# Fitting a minibinder to an actinomycete VOC domain

A phenylalanine, flanked in sequence by valines and a proline, marks the binding site on this VOC domain-containing protein from Actinomycetes. Around that nonpolar stretch lie a helix bearing leucine and acidic residues, and strands bearing aspartates and arginines.

Target sequence: MTEIRSLYPRLVVDGGDAALDFYAAALGAEITDRYTAGGRIVHAMVQVGPVRFAVKDEGDGDPAPTDGGPPVIIALEVDDADAVAERMLAAGARVVFPIDDHDYGDRGGRLADPFGHHWMIAARRADLTPDEIQARLDATTR

Starting minibinder, 69 residues: RLEDIVYTPEELENDERFTQISSRSGKIAYYRYEDDDGEEYYRVLRYDPDEDVYRLIQSDPYGEDYGNY

Here is the predicted structure of the unmutated complex.
């Protein structure tokens, strides 16, 4: 039987080369592949440390995000949520939810990039069990 | 041009329209802002150490629940 060997998101954008520049500046992404057809990026791969994602230009039935953003949120587990958010904001991202400490023992927040994709940024600050996390959530919501 | 709107650290400390809504950060500060009409916004400011000011980089209508980021 066929086994899944990896999983990575494929981000559709309006302005593929501008998006690659943004991801390089914001995330320290290295562009490892870039293929074009008709002046559009049909596939690019970017590497961010041990992980990767793809970028392609909108078209051929693949729309870039609209005002509501896609139903997928890309989560970044990082050592320092404030530093990552600062770098992304400097590159042109905007805040959806501020970076703050949360009852789950995380420090994190949510940013939107200029191309409409959403990024959850989280650094684990405390080592809580699932029961402890659920108890904190119950107390916050009543 | 939101970044043309700046505040000194003293102005932010003394302006009762601003309430800090996130704990410590590097150069990014997050505030709830209430304007003269009582409308609430969250505002994101970046500290510019060269000029010793915070620059407004974002101002959006305030939402109450940041627990589900």
């Amino acid at each position: 039987m066929t086994e899944i060997r990896s999983l990575y998101p494929r981000l559709v954008v309006d302005g593929g080369d501008a998006a690659l520049d943004f991801y390089a500046a914001a995330l320290g992404a290295e562009i490892t592949d870039r293929y074009t057809a008709g002046g559009r990026i049909v596939h690019a791969m970017v590497q961010v440390g041990p992980v990767r994602f793809a970028v392609k230009d909108e078209g051929d039935g693949d729309p870039a995000p609209t005002d509501g953003g896609p139903p997928v949120i890309i989560a970044l587990e990082v050592d320092d949520a404030d530093a990552v958010a600062e770098r992304m904001l400097a590159a042109g991202a905007r805040v959806v939810f501020p970076i703050d400490d949360h009852d789950y023992g995380d420090r994190g927040g949510r940013l939107a990039d200029p191309f409409g994709h959403h990024w959850m940024i989280a650094a684990r600050r405390a080592d809580l069990t699932p029961d402890e996390i659920q108890a904190r959530l119950d107390a916050t919501t009543r | 041009r939101l970044e043309d709107i700046v505040y000194t650290p003293e102005e932010l400390e003394n302006d009762e329209r601003f309430t800090q809504i996130s704990s410590r950060s590097g150069k990014i500060a997050y505030y709830r802002y209430e304007d003269d009409d009582g409308e609430e916004y969250y505002r994101v400011l970046r500290y510019d150490p060269d000029e010793d000011v915070y620059r407004l980089i974002q101002s959006d209508p305030y939402g109450e629940d940041y627990g589900n980021y």

All structures here are predicted, and every shift in binding is a computational judgment of those structures, not a measurement. Each mutant is compared with the parent, the best design up to that point. Changes are always in the binder, and every residue named with a number above 69 belongs to the target.

## 1. D60->G/Y69->S

Binder D60 forms a salt bridge with target R94. The terminal Y69 nestles among F97, H102, M120 and their neighbors, hydrogen bonding to D106 and, through its backbone, to R110. Replacing the pair is predicted to impair binding severely. No reliable pose emerges, perhaps because charge pairing and aromatic packing disappear together.

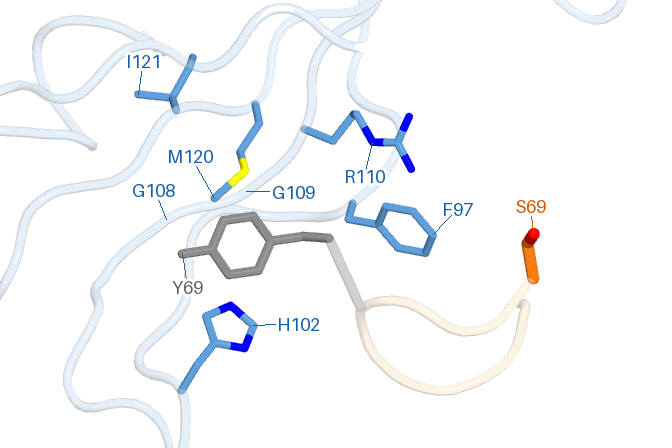
Y69->S overlaid on the parent's pose near target F97, H102 and M120, with the old side chain gray, the new one orange and target residues blue. Only one of the repeated predictions is pictured each time, with dashes for its possible hydrogen bonds; only those that persist from model to model count as bonds in the text.

## 2. S25->N/Y69->K

Loop residue S25 rests against target D82, while Y69 lies against F97 and H102. This mutant is computed to be about neutral, and the parent stays. N25 adds a hydrogen bond to D82, and K69 touches H102 and Y104. Either the tyrosine is dispensable or the new contacts offset its loss.

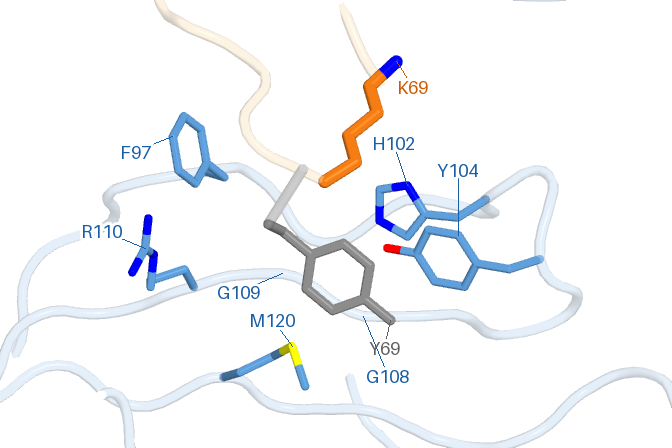
Y69->K with target F97, H102 and Y104.

## 3. R24->Q/S25->R

In the same binder loop, R24 grazes target R107 and S25 touches D82. The double change is expected to help, and the mutant becomes the parent. Q24 makes no lasting contact, while R25 forms a salt bridge with D101 and lies along R107. The bridge plausibly outweighs repulsion from nearby R107 and R125, although neither change is tested alone.

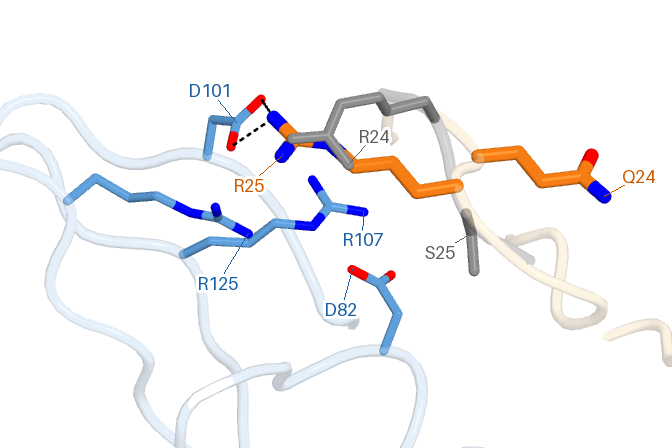
R24->Q/S25->R with target D82, D101, R107 and R125.

## 4. Y30->M

Y30, on the binder's second strand, covers target V95, P98 and I99. Methionine here is computed to be unfavorable. It touches only I99, and the binder shifts: Y42 and I21 gain hydrogen bonds, while S22 loses hold of I99 and D100, and S23 loses its backbone bond to R107. The broad ring may help keep the partners in register.

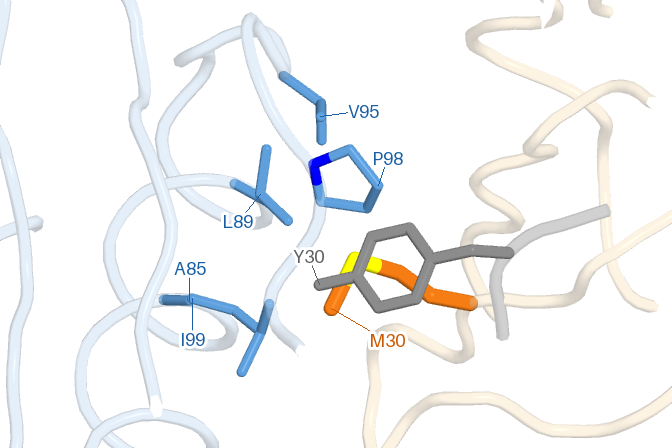
Y30->M with target V95, P98 and I99.

## 5. V44->E

From the third strand, V44 presses against target V95. Glutamate is expected to hurt badly. The binder can no longer be placed with confidence, probably because a carboxylate gives up water at this nonpolar contact and finds no partner in return.

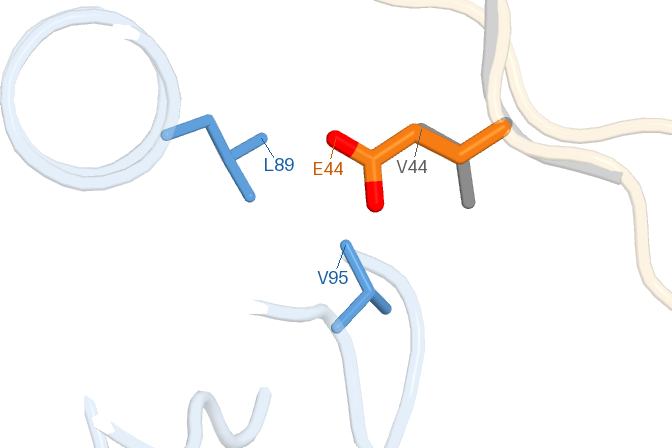
V44->E overlaid on the parent's pose beside target L89 and V95.

## 6. R25->W

R25 pairs with target D101 and leans on R107. Tryptophan is predicted to impair binding greatly. W25 rests on D82, the salt bridge is gone, and binder S23 loses a hydrogen bond to R107. A bulky, uncharged ring seems ill suited to this charged patch.

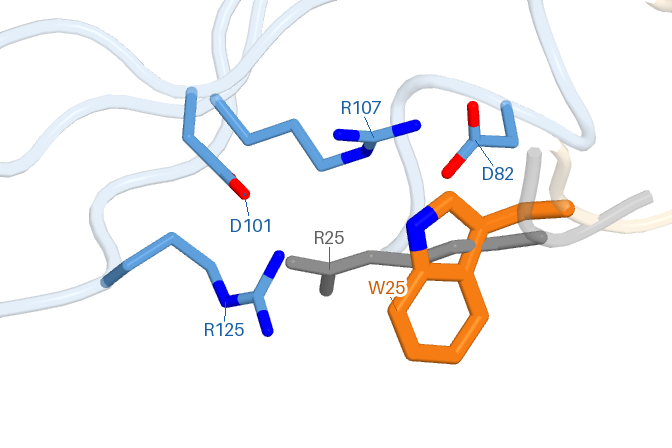
R25->W with target D82, D101 and R107.

## 7. Y30->Q/V44->N/Y69->M

Y30 and V44 converge on target V95, and Y69 sits against F97 and H102. Changing all three is computed to be highly unfavorable. No dependable pose results. Polar amides facing the nonpolar center are a likely cause, though their effect cannot be separated from the terminal change.

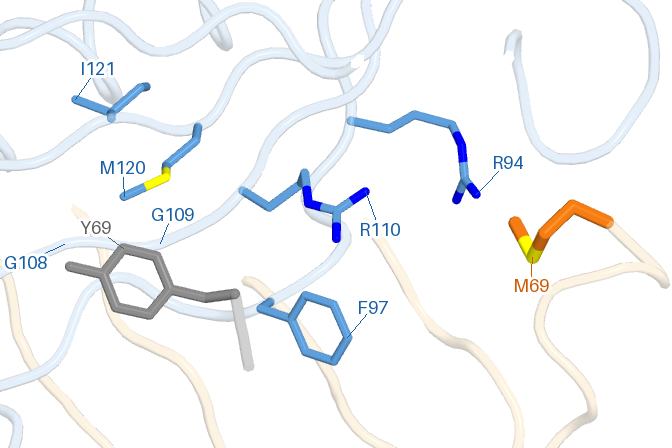
Y69->M overlaid on the parent's pose near target F97, R110 and M120.

## 8. I28->L

I28, on the second strand, meets E86 and L89 of the target helix. Its isomer leucine is expected to hurt. L28 keeps those neighbors and adds A85, so the contacts do not explain the result. Isoleucine's stronger preference for strands may matter.

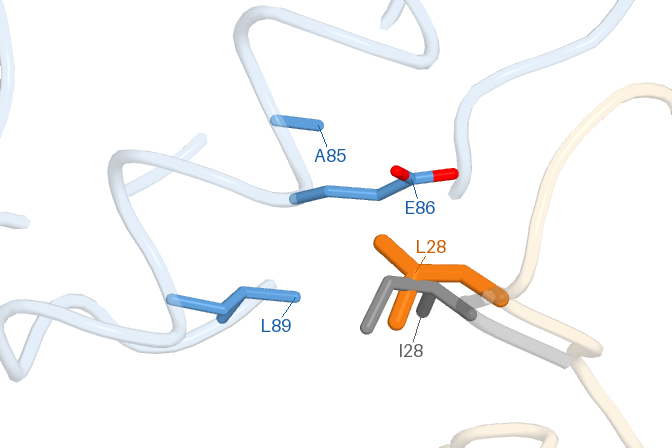
I28->L with target A85, E86 and L89.

## 9. S22->Y

Loop residue S22 hydrogen bonds to the backbone of target I99 and touches D100. Tyrosine is computed to be strongly unfavorable. Y22 lies against P98 and D100 without that bond, while binder Y30 trades its packing against I99 for a hydrogen bond to that residue's backbone. Tyrosine probably holds its hydroxyl too far out to stand in for serine.

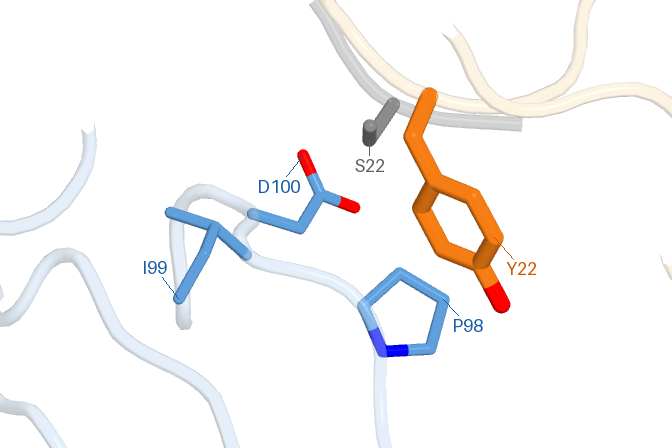
S22->Y with target P98, I99 and D100.

## 10. S22->W

The same serine, bonded to target I99, now becomes tryptophan. The change is predicted to impair binding sharply. W22 touches only D100, and binder S23 loses its hydrogen bonds to R107, although N68 gains contact with F97. Both aromatic replacements suggest that this loop needs a small residue to make its polar contacts.

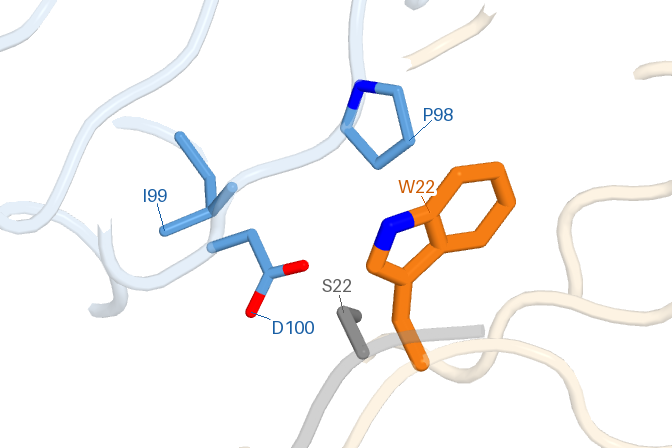
S22->W with target P98, I99 and D100.

## 11. Y30->M/Y42->L/Y69->T

Y30 and the third-strand Y42 share target V95 and P98, while Y69 adjoins F97. Exchanging these tyrosines is expected to hurt a great deal. M30 loses I99, L42 retains only V95, and T69 has no stable partner, though binder I21 reaches P98. Thinner packing across the site is the likely cost.

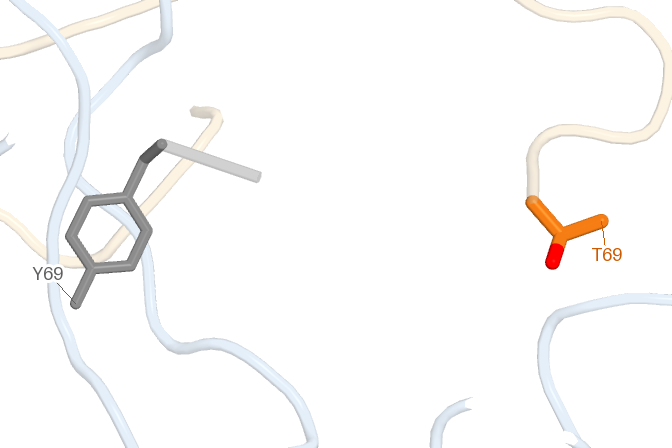
Y69->T with the parent overlaid on the mutant's pose and no target residue close enough to draw.

## 12. R25->F/D65->K/Y69->S

R25 bridges to target D101, loop residue D65 brushes F97, and Y69 packs between F97 and its neighbors. The combination is computed to be very unfavorable. With no trustworthy pose, the cause is uncertain, but losing the salt bridge and the terminal ring may loosen separate parts of the interface at once.

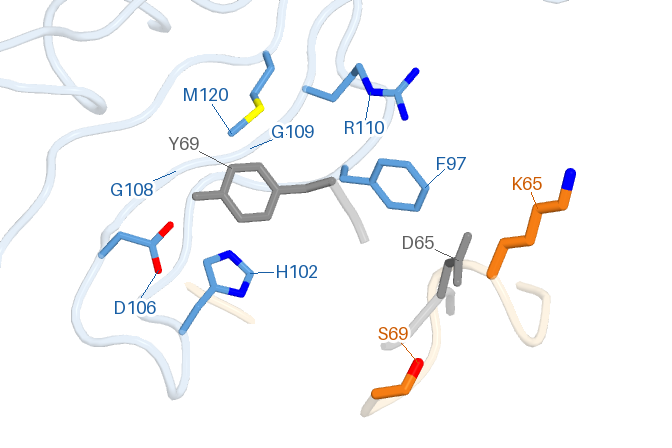
D65->K/Y69->S overlaid on the parent's pose near target F97, H102 and D106.

## 13. G26->Y/Q58->Y/D60->E

Loop residue G26 skims target E86. On the fourth strand, Q58 hydrogen bonds to the V95 backbone and D60 pairs with R94. Together the changes are predicted to impair binding severely. The complex has no convincing arrangement. Glutamate preserves the charge, so suspicion falls more on the added rings and the lost amide, without proof.

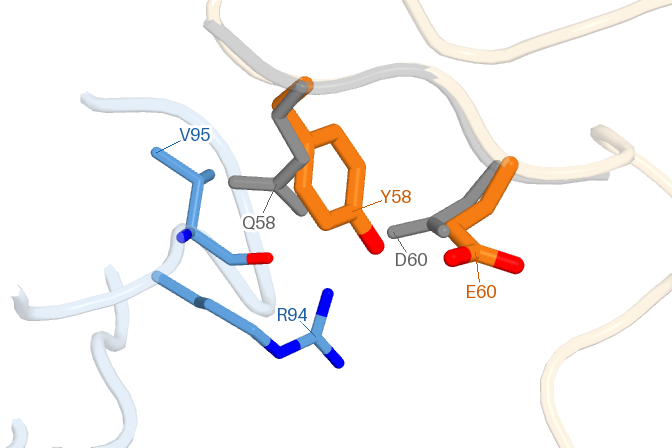
Q58->Y/D60->E overlaid on the parent's pose beside target R94 and V95.

## 14. S22->H/G26->H/Y30->M

S22 and Y30 both engage target I99, and G26 lies near E86. This set is expected to hurt greatly. Its placement is unresolved, but the result fits the earlier costs of enlarging S22 and replacing Y30. The contribution of H26 is unknown.

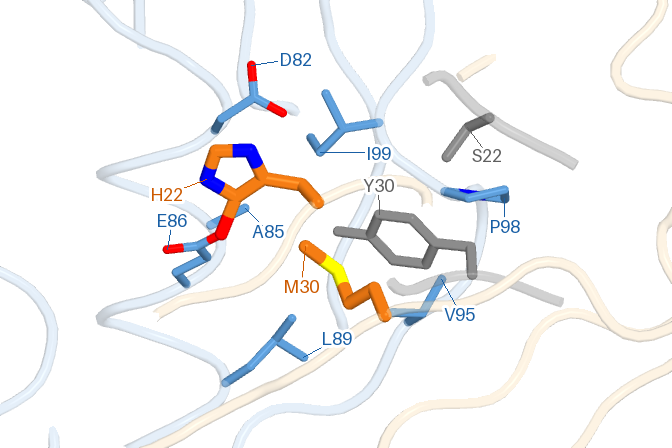
S22->H/Y30->M with target V95, P98 and I99.

## 15. G63->R

G63, in the binder's C-terminal loop, has no persistent target contact. Arginine is computed to be favorable and is carried forward. R63 lightly touches V96 and F97, and binder N68 settles against F97. The long side chain may extend the interface, or removing glycine may steady the loop.

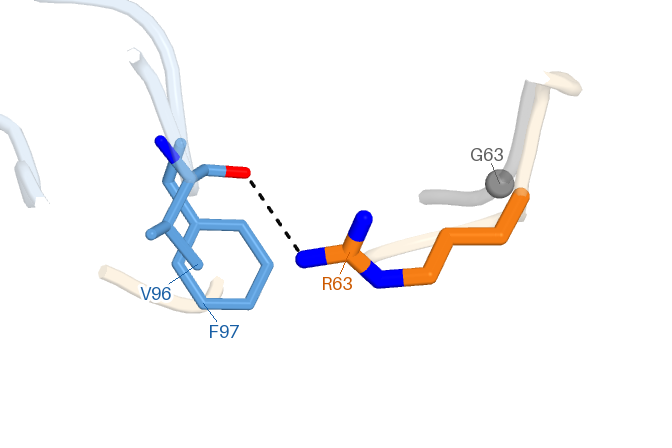
G63->R with target V96 and F97.

## 16. Y42->L/Y62->W/Y69->R

Y42 contacts target V95 and P98, loop residue Y62 has no regular target partner, and Y69 lies among F97, H102 and M120. These changes are predicted to improve binding, and all three enter the parent.

L42 keeps V95, W62 remains without steady contact, and R69 only grazes H102. Binder Y66 gains P98 as N68 leaves F97. These contacts do not explain the gain, and no single change can claim it. The tyrosines at 42 and 69 are evidently replaceable in this setting.

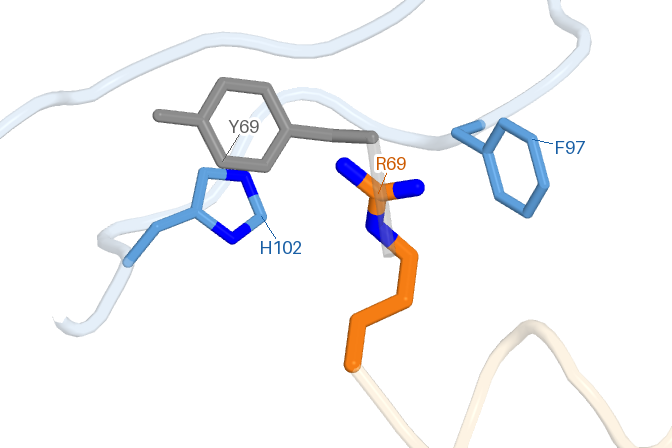
Y69->R near target F97 and H102, with the parent overlaid on the mutant's pose.

## 17. R63->P

In the current parent, R63 hydrogen bonds to the backbone of target V96. Proline is expected to hurt. P63 touches F97 but cannot donate a hydrogen bond. Farther away, binder S23 loses a bond to R107 and R25 its bridge to D101, despite new contacts from S22, Q24 and L42. The missing backbone bond and a stiffer loop may alter how the binder sits.

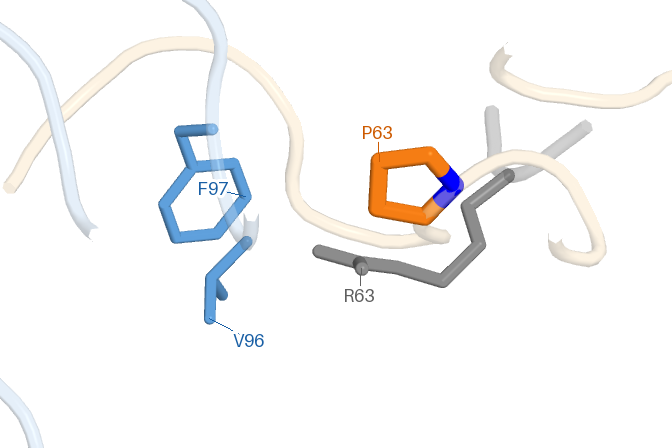
R63->P with target V96 and F97.

## What the target wants

The best design is mutant 16, which carries R24->Q/S25->R/Y42->L/Y62->W/G63->R/Y69->R and is predicted to bind far better than the start.

Final sequence: RLEDIVYTPEELENDERFTQISSQRGKIAYYRYEDDDGEEYLRVLRYDPDEDVYRLIQSDPWREDYGNR

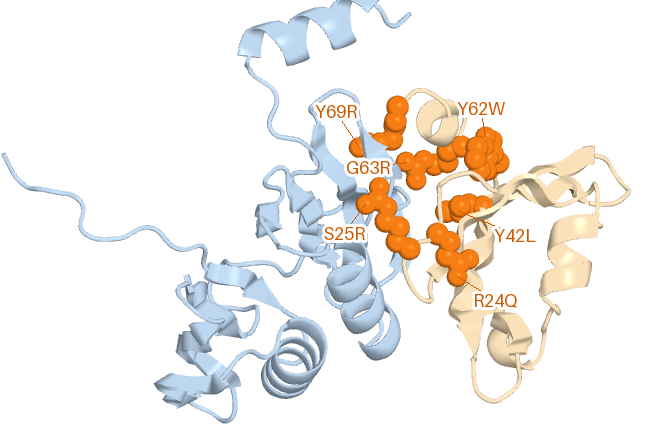
The final complex, with the target pale blue, the binder pale orange and side chains that differ from the start as orange spheres.

The predictions favor a nonpolar center on the binder: tyrosine at 30 over target V95, P98 and I99, valine at 44 against V95, and isoleucine at 28 against the helix. Around it they favor a small hydrogen-bonding serine at 22, arginine at 25 for D101, and arginine at 63 for the V96 backbone. Binder S23, Q58 and D60 retain polar contacts with R107, V95 and R94, respectively, though none is tested alone.

Position 42 accepts leucine and position 69 a long basic residue, at least alongside other changes. The predictions argue against aromatic bulk at 22 or 25, a carboxylate at 44, methionine at 30, leucine at 28 and proline at 63.